# Reading a nanobody interface on a bacterial reductase

The surface this nanobody covers is a pocket framed by helices and loops, with a basic loop, an acidic loop and stretches of nonpolar side chains around it. It belongs to 5-amino-6-(5-phosphoribosylamino)uracil reductase from Actinomycetes. The structures here are computed, and every gain or loss in binding is a prediction rather than a measurement.

Target sequence: MRRLLPEPGDGLTTEDVVEAYRLPPGRNLRVNFIASPDGSTTVAGKSRGLQMPGDLLVFRTLRALGDAILVGAGTAAAEGYGPMEDDPVVVRLREDLGRPATAPIVVVSRRASVPVDTRLIGGRAPSILVTCEAADPQRRAALAAAGLEVLVCGEDNVDLPLAQDRLAERGIEQLTCEGGPQLLHSALVAGVVDELDLSISPWLVGGHEVRLLPDVPLLAPSRLGLTSLLEEDGMLFVRYAIARN

Starting nanobody: EVQLVESGGGVVQPGGSLRLSCAASGFTISDEFMYWYRQAAGIERELIASIVDSRRIAYADSVKGRFTISRDNSENTMYLQMNSLRAEDTGLYYCVKVEYDWDSASATEPRYHWGQGTLVTVSS

Backbone model:
Amino acid sequence: MRRLLPEPGDGLTTEDVVEAYRLPPGRNLRVNFIASPDGSTTVAGKSRGLQMPGDLLVFRTLRALGDAILVGAGTAAAEGYGPMEDDPVVVRLREDLGRPATAPIVVVSRRASVPVDTRLIGGRAPSILVTCEAADPQRRAALAAAGLEVLVCGEDNVDLPLAQDRLAERGIEQLTCEGGPQLLHSALVAGVVDELDLSISPWLVGGHEVRLLPDVPLLAPSRLGLTSLLEEDGMLFVRYAIARN
Amino acid sequence: EVQLVESGGGVVQPGGSLRLSCAASGFTISDEFMYWYRQAAGIERELIASIVDSRRIAYADSVKGRFTISRDNSENTMYLQMNSLRAEDTGLYYCVKVEYDWDSASATEPRYHWGQGTLVTVSS
Repeated sequence: MRRLLPEPGDGLTTEDVVEAYRLPPGRNLRVNFIASPDGSTTVAGKSRGLQMPGDLLVFRTLRALGDAILVGAGTAAAEGYGPMEDDPVVVRLREDLGRPATAPIVVVSRRASVPVDTRLIGGRAPSILVTCEAADPQRRAALAAAGLEVLVCGEDNVDLPLAQDRLAERGIEQLTCEGGPQLLHSALVAGVVDELDLSISPWLVGGHEVRLLPDVPLLAPSRLGLTSLLEEDGMLFVRYAIARN
Repeated sequence: EVQLVESGGGVVQPGGSLRLSCAASGFTISDEFMYWYRQAAGIERELIASIVDSRRIAYADSVKGRFTISRDNSENTMYLQMNSLRAEDTGLYYCVKVEYDWDSASATEPRYHWGQGTLVTVSS
């Protein structure tokens, strides 16, 4: 791993990569995505088709630094999400940083559509479902009884700013959103995203893969501030600060 | 089931004002992603304003400072107050709900719900 910005450096250690992604204290929501240069976020419906060893290091670093992971229910199901401790490298890195060994997975779902037999139940940190009043009350109760912590944030839809407030009350201030694209776009419009952490995988994919943002225009293009650039094996790891409008 | 009905369009002189209304049914407007679009003849639809919950309002540069989006949750209605109207504001104005689907990985695009539009004509 080498650094190109802010200052050139070669042979970055794991500790150097951790410092490249460390946030100052306080609330932050960042989004970590992988994409090809031609705008695809998947290969055959999976983001794993774009992964390289450097991306796994960054992914693990972000999971080690965050207070929780934020993800849409559809993405969690499609990618087979389990508790954070499924990856013992993340657990070890968190412990080396003096942090709790795991952190919750926060799943956003308007309909509480998480299966009652989800792998997210039974982790060392209780996984959290963020939903709304319109979600079926019996289904919410069944998921709570199965061991998922349920936060109701909003009436007919999930109120993302309220959800962020409620998570912060629980000591969850630094969130890494792992997608999907519709959650990213809705979070951008809601004004809750502070940073885009983008891995650009050196593959052309083409076809009808999932794009980073769905076909809903922003009122104005969101200006990005480039704050960090790492490189390994032709993959770029970019940090973009998002200006608040 | 989701229905959006715009009203309040009409003919107005340059510099005048109009207030558009969007009555929503089949859902509660309070927590939704709501938008105003407009379309002049022969031009693509333009997104001009959005309201997401009570705290996030945004405007296109073309209308910023002249138009105000709001909603009344007790009436399940969204509004667009248009001041200092110009000839280039002439067009068909649409109320739009955008439905994001966070619960399915197979849905690649949000679902749009459009009203029928209300015509605004700014002419001397």

Residues are numbered sequentially along each chain, not by an antibody scheme. Each candidate makes one or more swaps in the running best, which at first is the starting nanobody.

## The CDR3 tip and the CDR1 edge

What happens with F27I+D103S, one swap in CDR1 and one in CDR3?

Result: a large predicted loss, so the start remains the running best. The binder's Asp103 fits against the target's basic loop, forming a salt bridge with Arg111 and hydrogen bonds to Ser109, Ser113 and the Arg110 backbone. Its Phe27 only grazes target Asp156. The candidate cannot be placed reliably on the target, so its contacts are unknown. A short, neutral serine is unlikely to sustain the aspartate's network, which makes D103S the likelier cause, though neither swap is tested alone.

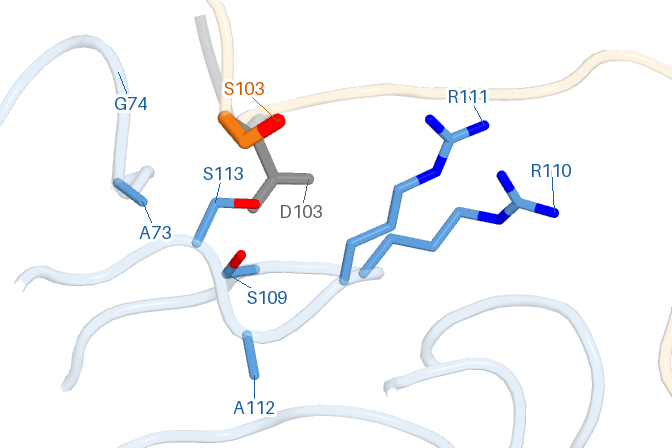
D103S beside target Ser109, Arg110, Arg111 and Ser113, with the old side chain gray, the new one orange and target residues blue. Only one of the repeated predictions is pictured each time, with dashes for its possible hydrogen bonds; a bond that most other predictions lack is treated as absent in the text.

How does D31T+S104D fare, removing an acid from CDR1 and adding one to CDR3?

Result: a predicted gain, and both swaps are carried forward. The binder's Asp31 hydrogen-bonds to the backbone of target Glu155 and Asp156, but holds a negative charge near Asp159 of that same loop. Thr31 is neutral and bonds to the target's Asn157 backbone instead. Position 104 has only glancing contacts, with target Gly74 before and with Arg111 as well afterward. Less charge repulsion is a plausible explanation, but either swap could contribute.

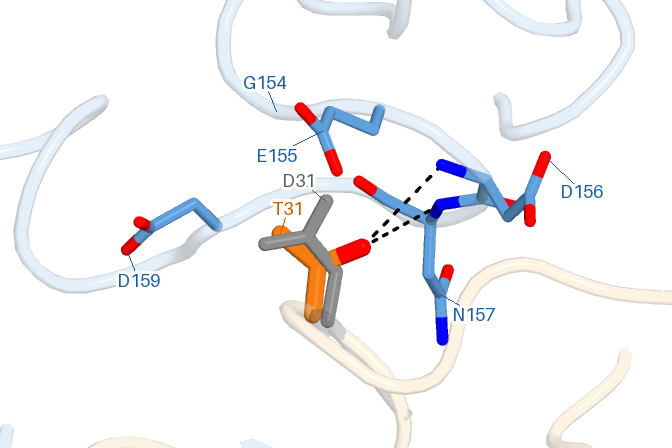
D31T next to target Gly154, Glu155, Asp156, Asn157 and Asp159.

What does E32N+W102Y+Y112R do?

Result: this candidate brings a predicted gain and becomes the running best. In the pocket, the binder's Tyr102 keeps the tryptophan's backbone hydrogen bonds to target Ala73 and Gly74, its bond to Ser186 and its packing against Val108, Val158, Gln182 and Leu183, but no longer reaches Leu160. Binder Asn32 trades a salt bridge with target Arg110 for a hydrogen bond to Asp156. Binder Arg112 still bonds to the target's Asp215 backbone but gives up contact with Val216. These contacts do not reveal which swap helps.

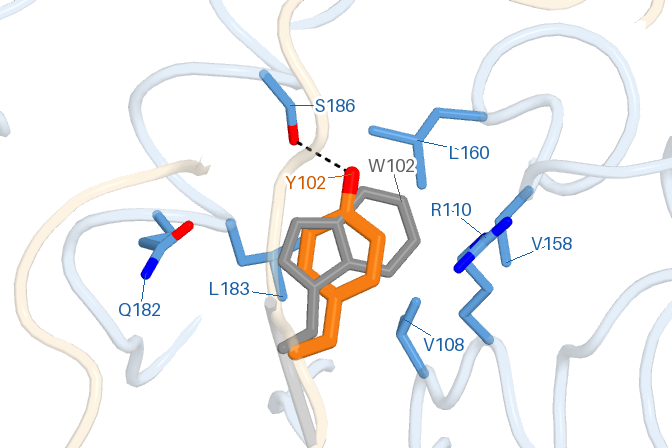
W102Y among target Val108, Val158, Leu160, Gln182, Leu183 and Ser186.

## The target's Ser186 helix and Pro214 loop

How does the interface respond to F33Q+P110D?

Result: a large predicted loss, and neither swap is kept. The binder's Phe33 lies against Ser186 and Val189 on a target helix, while its Pro110 nestles against target Gln182, Pro214 and Val216. Gln33 still touches Val189 and hydrogen-bonds to Ser186, but Asp110 hardly reaches Val216, and the backbones of binder Asp101 and Glu109 lose their bonds to Gln182. Polar side chains seem a poor exchange for ring packing at one or both sites.

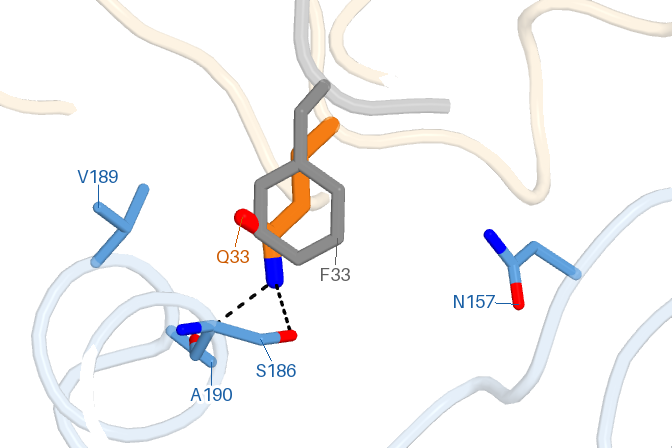
F33Q with target Asn157, Ser186, Val189 and Ala190.

Where does F33Y+Y102W+R112D leave the design?

Result: with a predicted loss, so the running best stands. The binder's Tyr33 keeps the ring contacts and adds a hydrogen bond to the target's Ser186 backbone. Its Trp102, however, lacks the tyrosine's contact with Ser186 in this model, and its Asp112 makes no lasting contact where arginine bonded to target Asp215. An acid may be unwelcome near that aspartate, though the three effects cannot be separated.

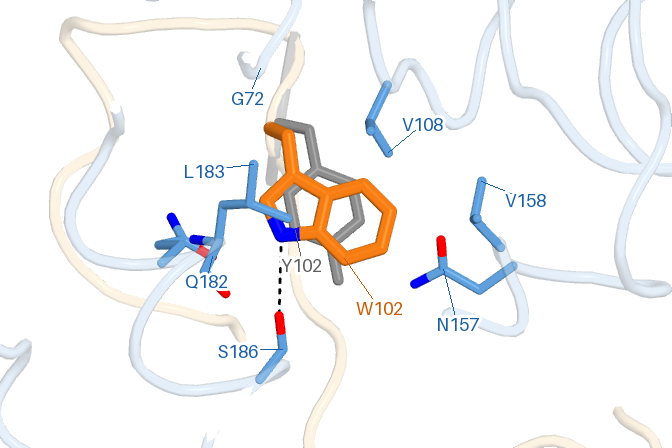
Y102W with target Val108, Asn157, Val158, Gln182, Leu183 and Ser186.

What comes of Y35F+P110M+R112N?

Result: the predicted loss is large, and the candidate is set aside. The ring at binder position 35 shifts from target Val216 to Val189. Met110 retains the proline's contacts with target Pro214 and Val216 but not Gln182, and the shorter Asn112 loses the bond to target Asp215. All three swaps alter how the binder meets one target loop, so their costs may add up.

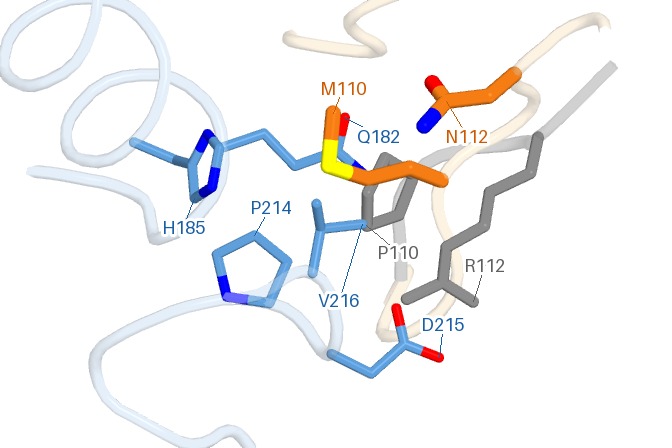
P110M+R112N near target Gln182, His185, Pro214, Asp215 and Val216.

## Around the target's Asp215 and Asp156

What does R112Y, a return to the starting residue, do alone?

Result: essentially no predicted change, and Arg112 stays. Both side chains hydrogen-bond to the backbone of target Asp215, and tyrosine also leans on Val216. That extra packing brings no evident benefit, suggesting that either long hydrogen-bond donor will serve.

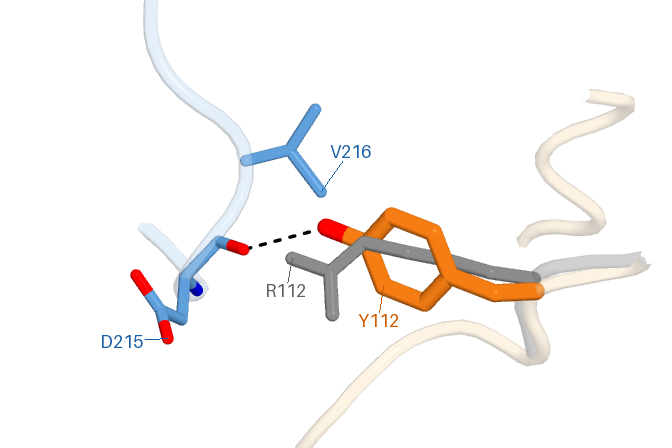
R112Y beside target Asp215 and Val216.

What about N32E, another return to the start?

Result: predicted binding is about level, so Asn32 remains. Glutamate gives up the hydrogen bond to target Asp156 and puts a like charge near it, while binder Thr28 picks up a bond to that aspartate. Since neither this reversal nor R112Y matters much, W102Y is the likeliest source of the gain they shared, although that is an inference by elimination.

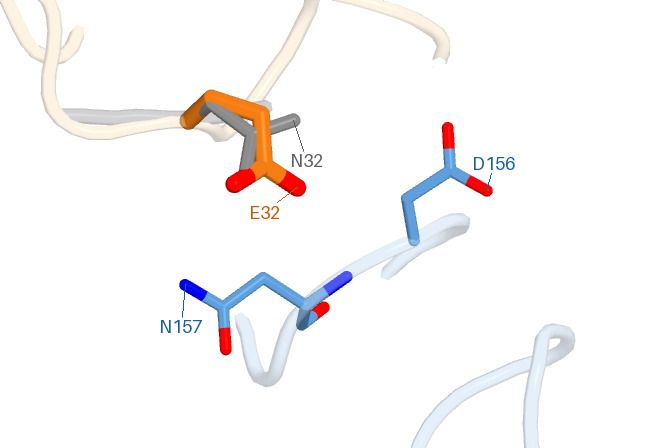
N32E next to target Asp156 and Asn157.

How does V52M+Y59T+P110S compare with the running best?

Result: it shows a large predicted loss and is dropped. Binder Ser110 replaces the proline's packing with hydrogen bonds to target Gln182 and Asp215. In CDR2, Met52 loses the valine's contact with target Val189, while position 59 only brushes target Leu219 either way. New hydrogen bonds need not repay lost packing, because polar groups must give up water to form them, and that may be the case here.

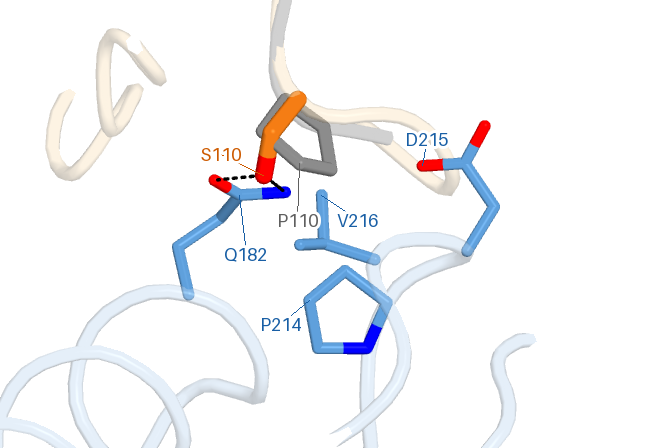
P110S with target Gln182, Pro214, Asp215 and Val216.

What is the effect of T31S+P110N?

Result: a large predicted loss, leaving the running best in place. Binder Ser31 still touches target Glu155 but loses the threonine's bond to Asp156. Binder Asn110 hydrogen-bonds to target Gln182 and touches Val216, but lets go of Pro214. Aspartate, methionine, serine and asparagine at 110 all accompany large losses, always alongside other swaps. As even nonpolar methionine is among them, proline may matter for stiffening CDR3 as well as for packing.

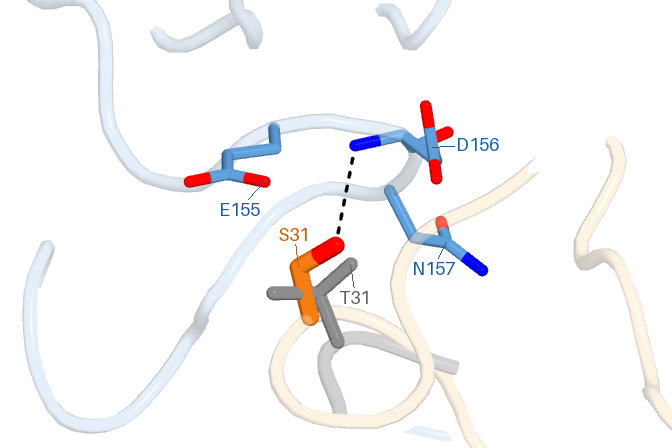
T31S beside target Glu155, Asp156 and Asn157.

## The CDR1 face and the neighboring pocket

What does T31Y do by itself?

Result: a predicted gain, making this the running best. Threonine meets the target's acidic loop at Glu155 and Asp156. Tyrosine reaches farther along, lying against Asn157, Val158, Asp159 and Pro161 and hydrogen-bonding to the Leu160 backbone. This broad, uncharged contact probably explains the gain, which comes even though binder Glu99 loses a salt bridge with target Arg110.

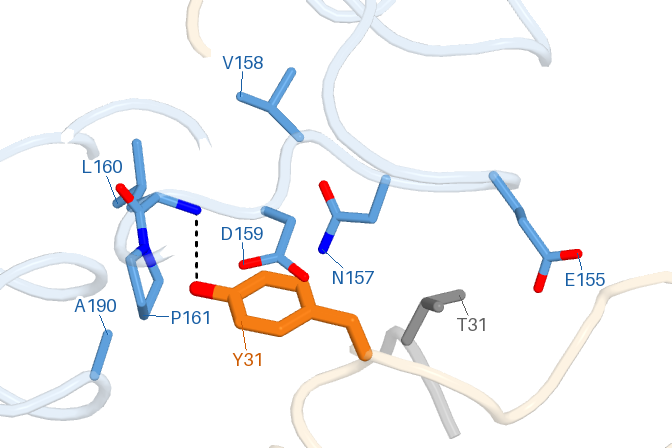
T31Y with target Glu155, Asn157, Val158, Asp159, Leu160 and Pro161.

How does E99R+D101Y, replacing two CDR3 acids, turn out?

Result: as a large predicted loss, and both acids stay. Binder Asp101 forms a salt bridge with target Arg111 and a backbone hydrogen bond to Gln182, which binder Glu99 only skims. No dependable model of the new complex emerges. One reasonable guess is that losing negative charge and adding arginine suits the target's basic loop poorly.

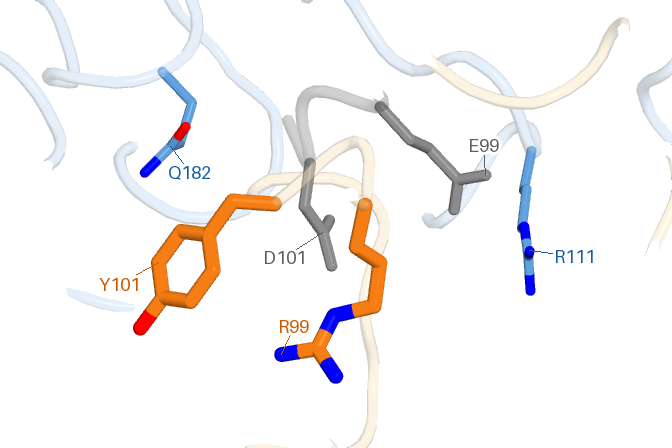
E99R+D101Y near target Arg111 and Gln182.

What follows from Y31K+F33H+R56Y?

Result: the candidate takes a large predicted loss and is not kept. Binder Lys31 makes a salt bridge with target Glu155 but abandons the surface tyrosine covers. His33 scarcely meets the target helix where phenylalanine rests. Tyr56 touches target Ala190 and Asn245, without the arginine's Pro161 contact or its bond to the Ala190 backbone. The added charge pairing apparently cannot offset so much lost fit.

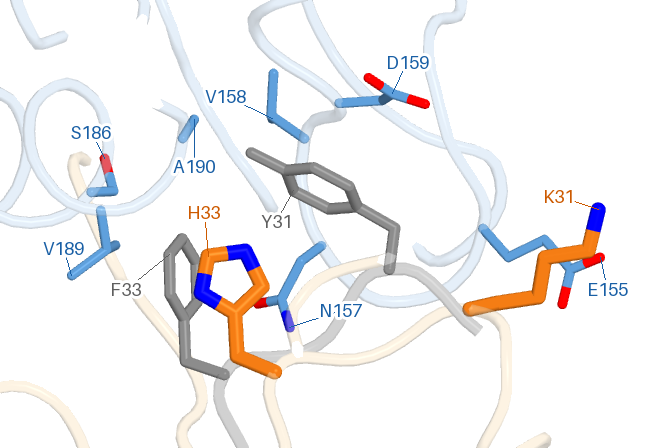
Y31K+F33H with target Glu155, Asn157, Asp159, Ser186 and Val189.

How does S30R+Y31D+Y102W perform?

Result: a predicted loss, with no change to the running best. Binder Arg30 turns a hydrogen bond with target Glu155 into a salt bridge, but binder Asp31 brings a like charge near that glutamate and gives up most of the tyrosine's patch. Trp102 touches more of the target pocket, adding Val158 and Leu160. The outcome fits a preference for tyrosine at 31 and 102, without isolating either.

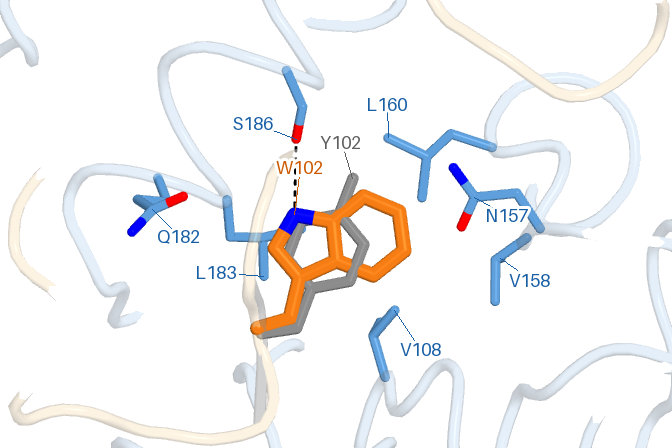
Y102W among target Val108, Val158, Leu160, Gln182, Leu183 and Ser186.

What happens when F33R is the only swap?

Result: a large predicted loss, so Phe33 is retained. Arginine hydrogen-bonds to both the side chain and backbone of target Ser186 but loses Val189. Binder Tyr31 also comes away from target Asn157 and Val158. Here the cost traces to one position, and it suggests that this helix face prefers a nonpolar ring to a flexible, charged side chain.

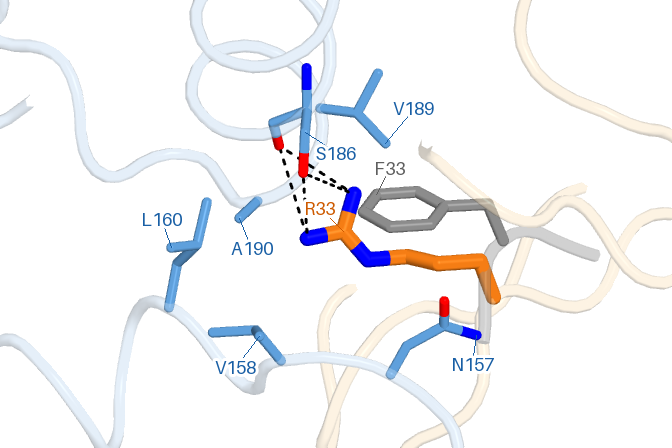
F33R with target Asn157, Val158, Ser186, Val189 and Ala190.

## The flanks of CDR3

What difference does T108I make?

Result: little to none in predicted binding, and Thr108 stays. Threonine sits at the fringe of target Gln182, Val210 and Pro214, whereas isoleucine makes firmer contact with Val210. That contact may be too peripheral to count for much.

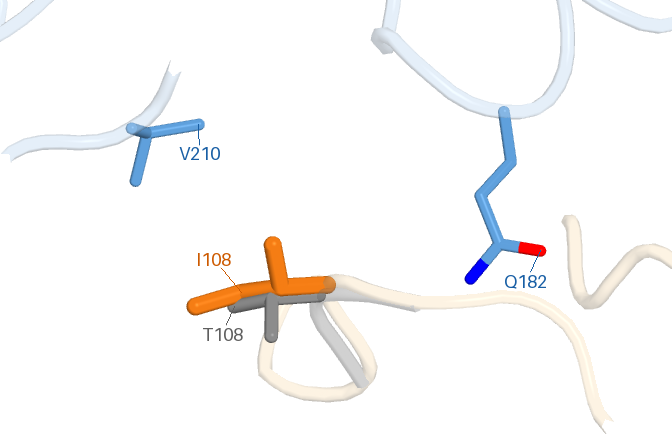
T108I beside target Gln182 and Val210.

How does D101N, an amide in place of an acid, fare?

Result: the prediction is about the same, and Asp101 remains. Asparagine loses the salt bridge with target Arg111 but keeps the backbone hydrogen bond to Gln182. This salt bridge therefore looks dispensable, perhaps because binder Asp103 also pairs with Arg111. Lost charge at 101 alone is thus unlikely to explain the outcome of E99R+D101Y.

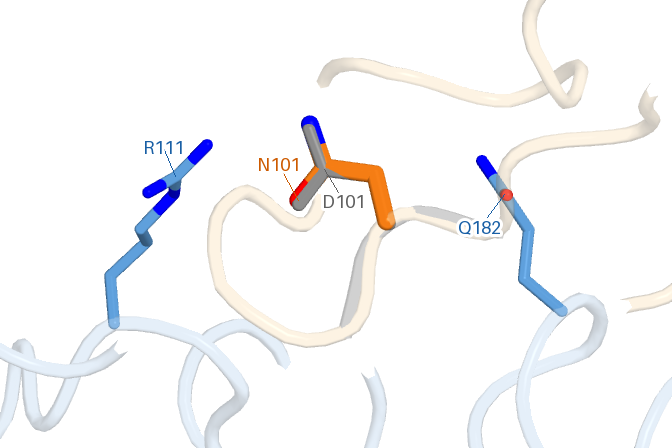
D101N with target Arg111 and Gln182.

## The interface as a whole

The overall best is the candidate made by T31Y. It differs from the start by D31Y+E32N+W102Y+S104D+Y112R, which together give a large predicted gain and a confidently modelled interface.

Final nanobody: EVQLVESGGGVVQPGGSLRLSCAASGFTISYNFMYWYRQAAGIERELIASIVDSRRIAYADSVKGRFTISRDNSENTMYLQMNSLRAEDTGLYYCVKVEYDYDDASATEPRRHWGQGTLVTVSS

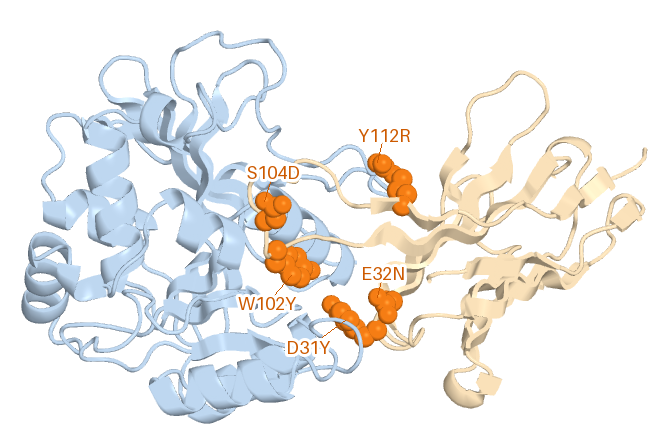
The whole final complex, with the target pale blue, the binder pale orange and side chains that differ from the start as orange spheres.

In the target's pocket, the predictions favor an aromatic residue at binder position 102, probably tyrosine over tryptophan. Beside it they favor keeping Asp103 against the target's basic loop and Pro110 against its Pro214 and Val216, although that evidence comes from combined swaps. Binder Tyr100 also lies on target Gln182, His185 and Ser186, but is never varied.

In CDR1, single swaps support tyrosine at 31, covering the target from Asn157 to Pro161, and phenylalanine at 33, resting on its Ser186 and Val189. There is more freedom elsewhere in the binder: asparagine or glutamate at 32, aspartate or asparagine at 101, threonine or isoleucine at 108, and arginine or tyrosine at 112.

The predictions argue against strongly polar or charged replacements for Phe33, replacing Pro110 or Asp103, and combining arginine at 99 with tyrosine at 101. Across this surface, they generally favor keeping a well-fitted ring over trading it for an extra hydrogen bond or salt bridge.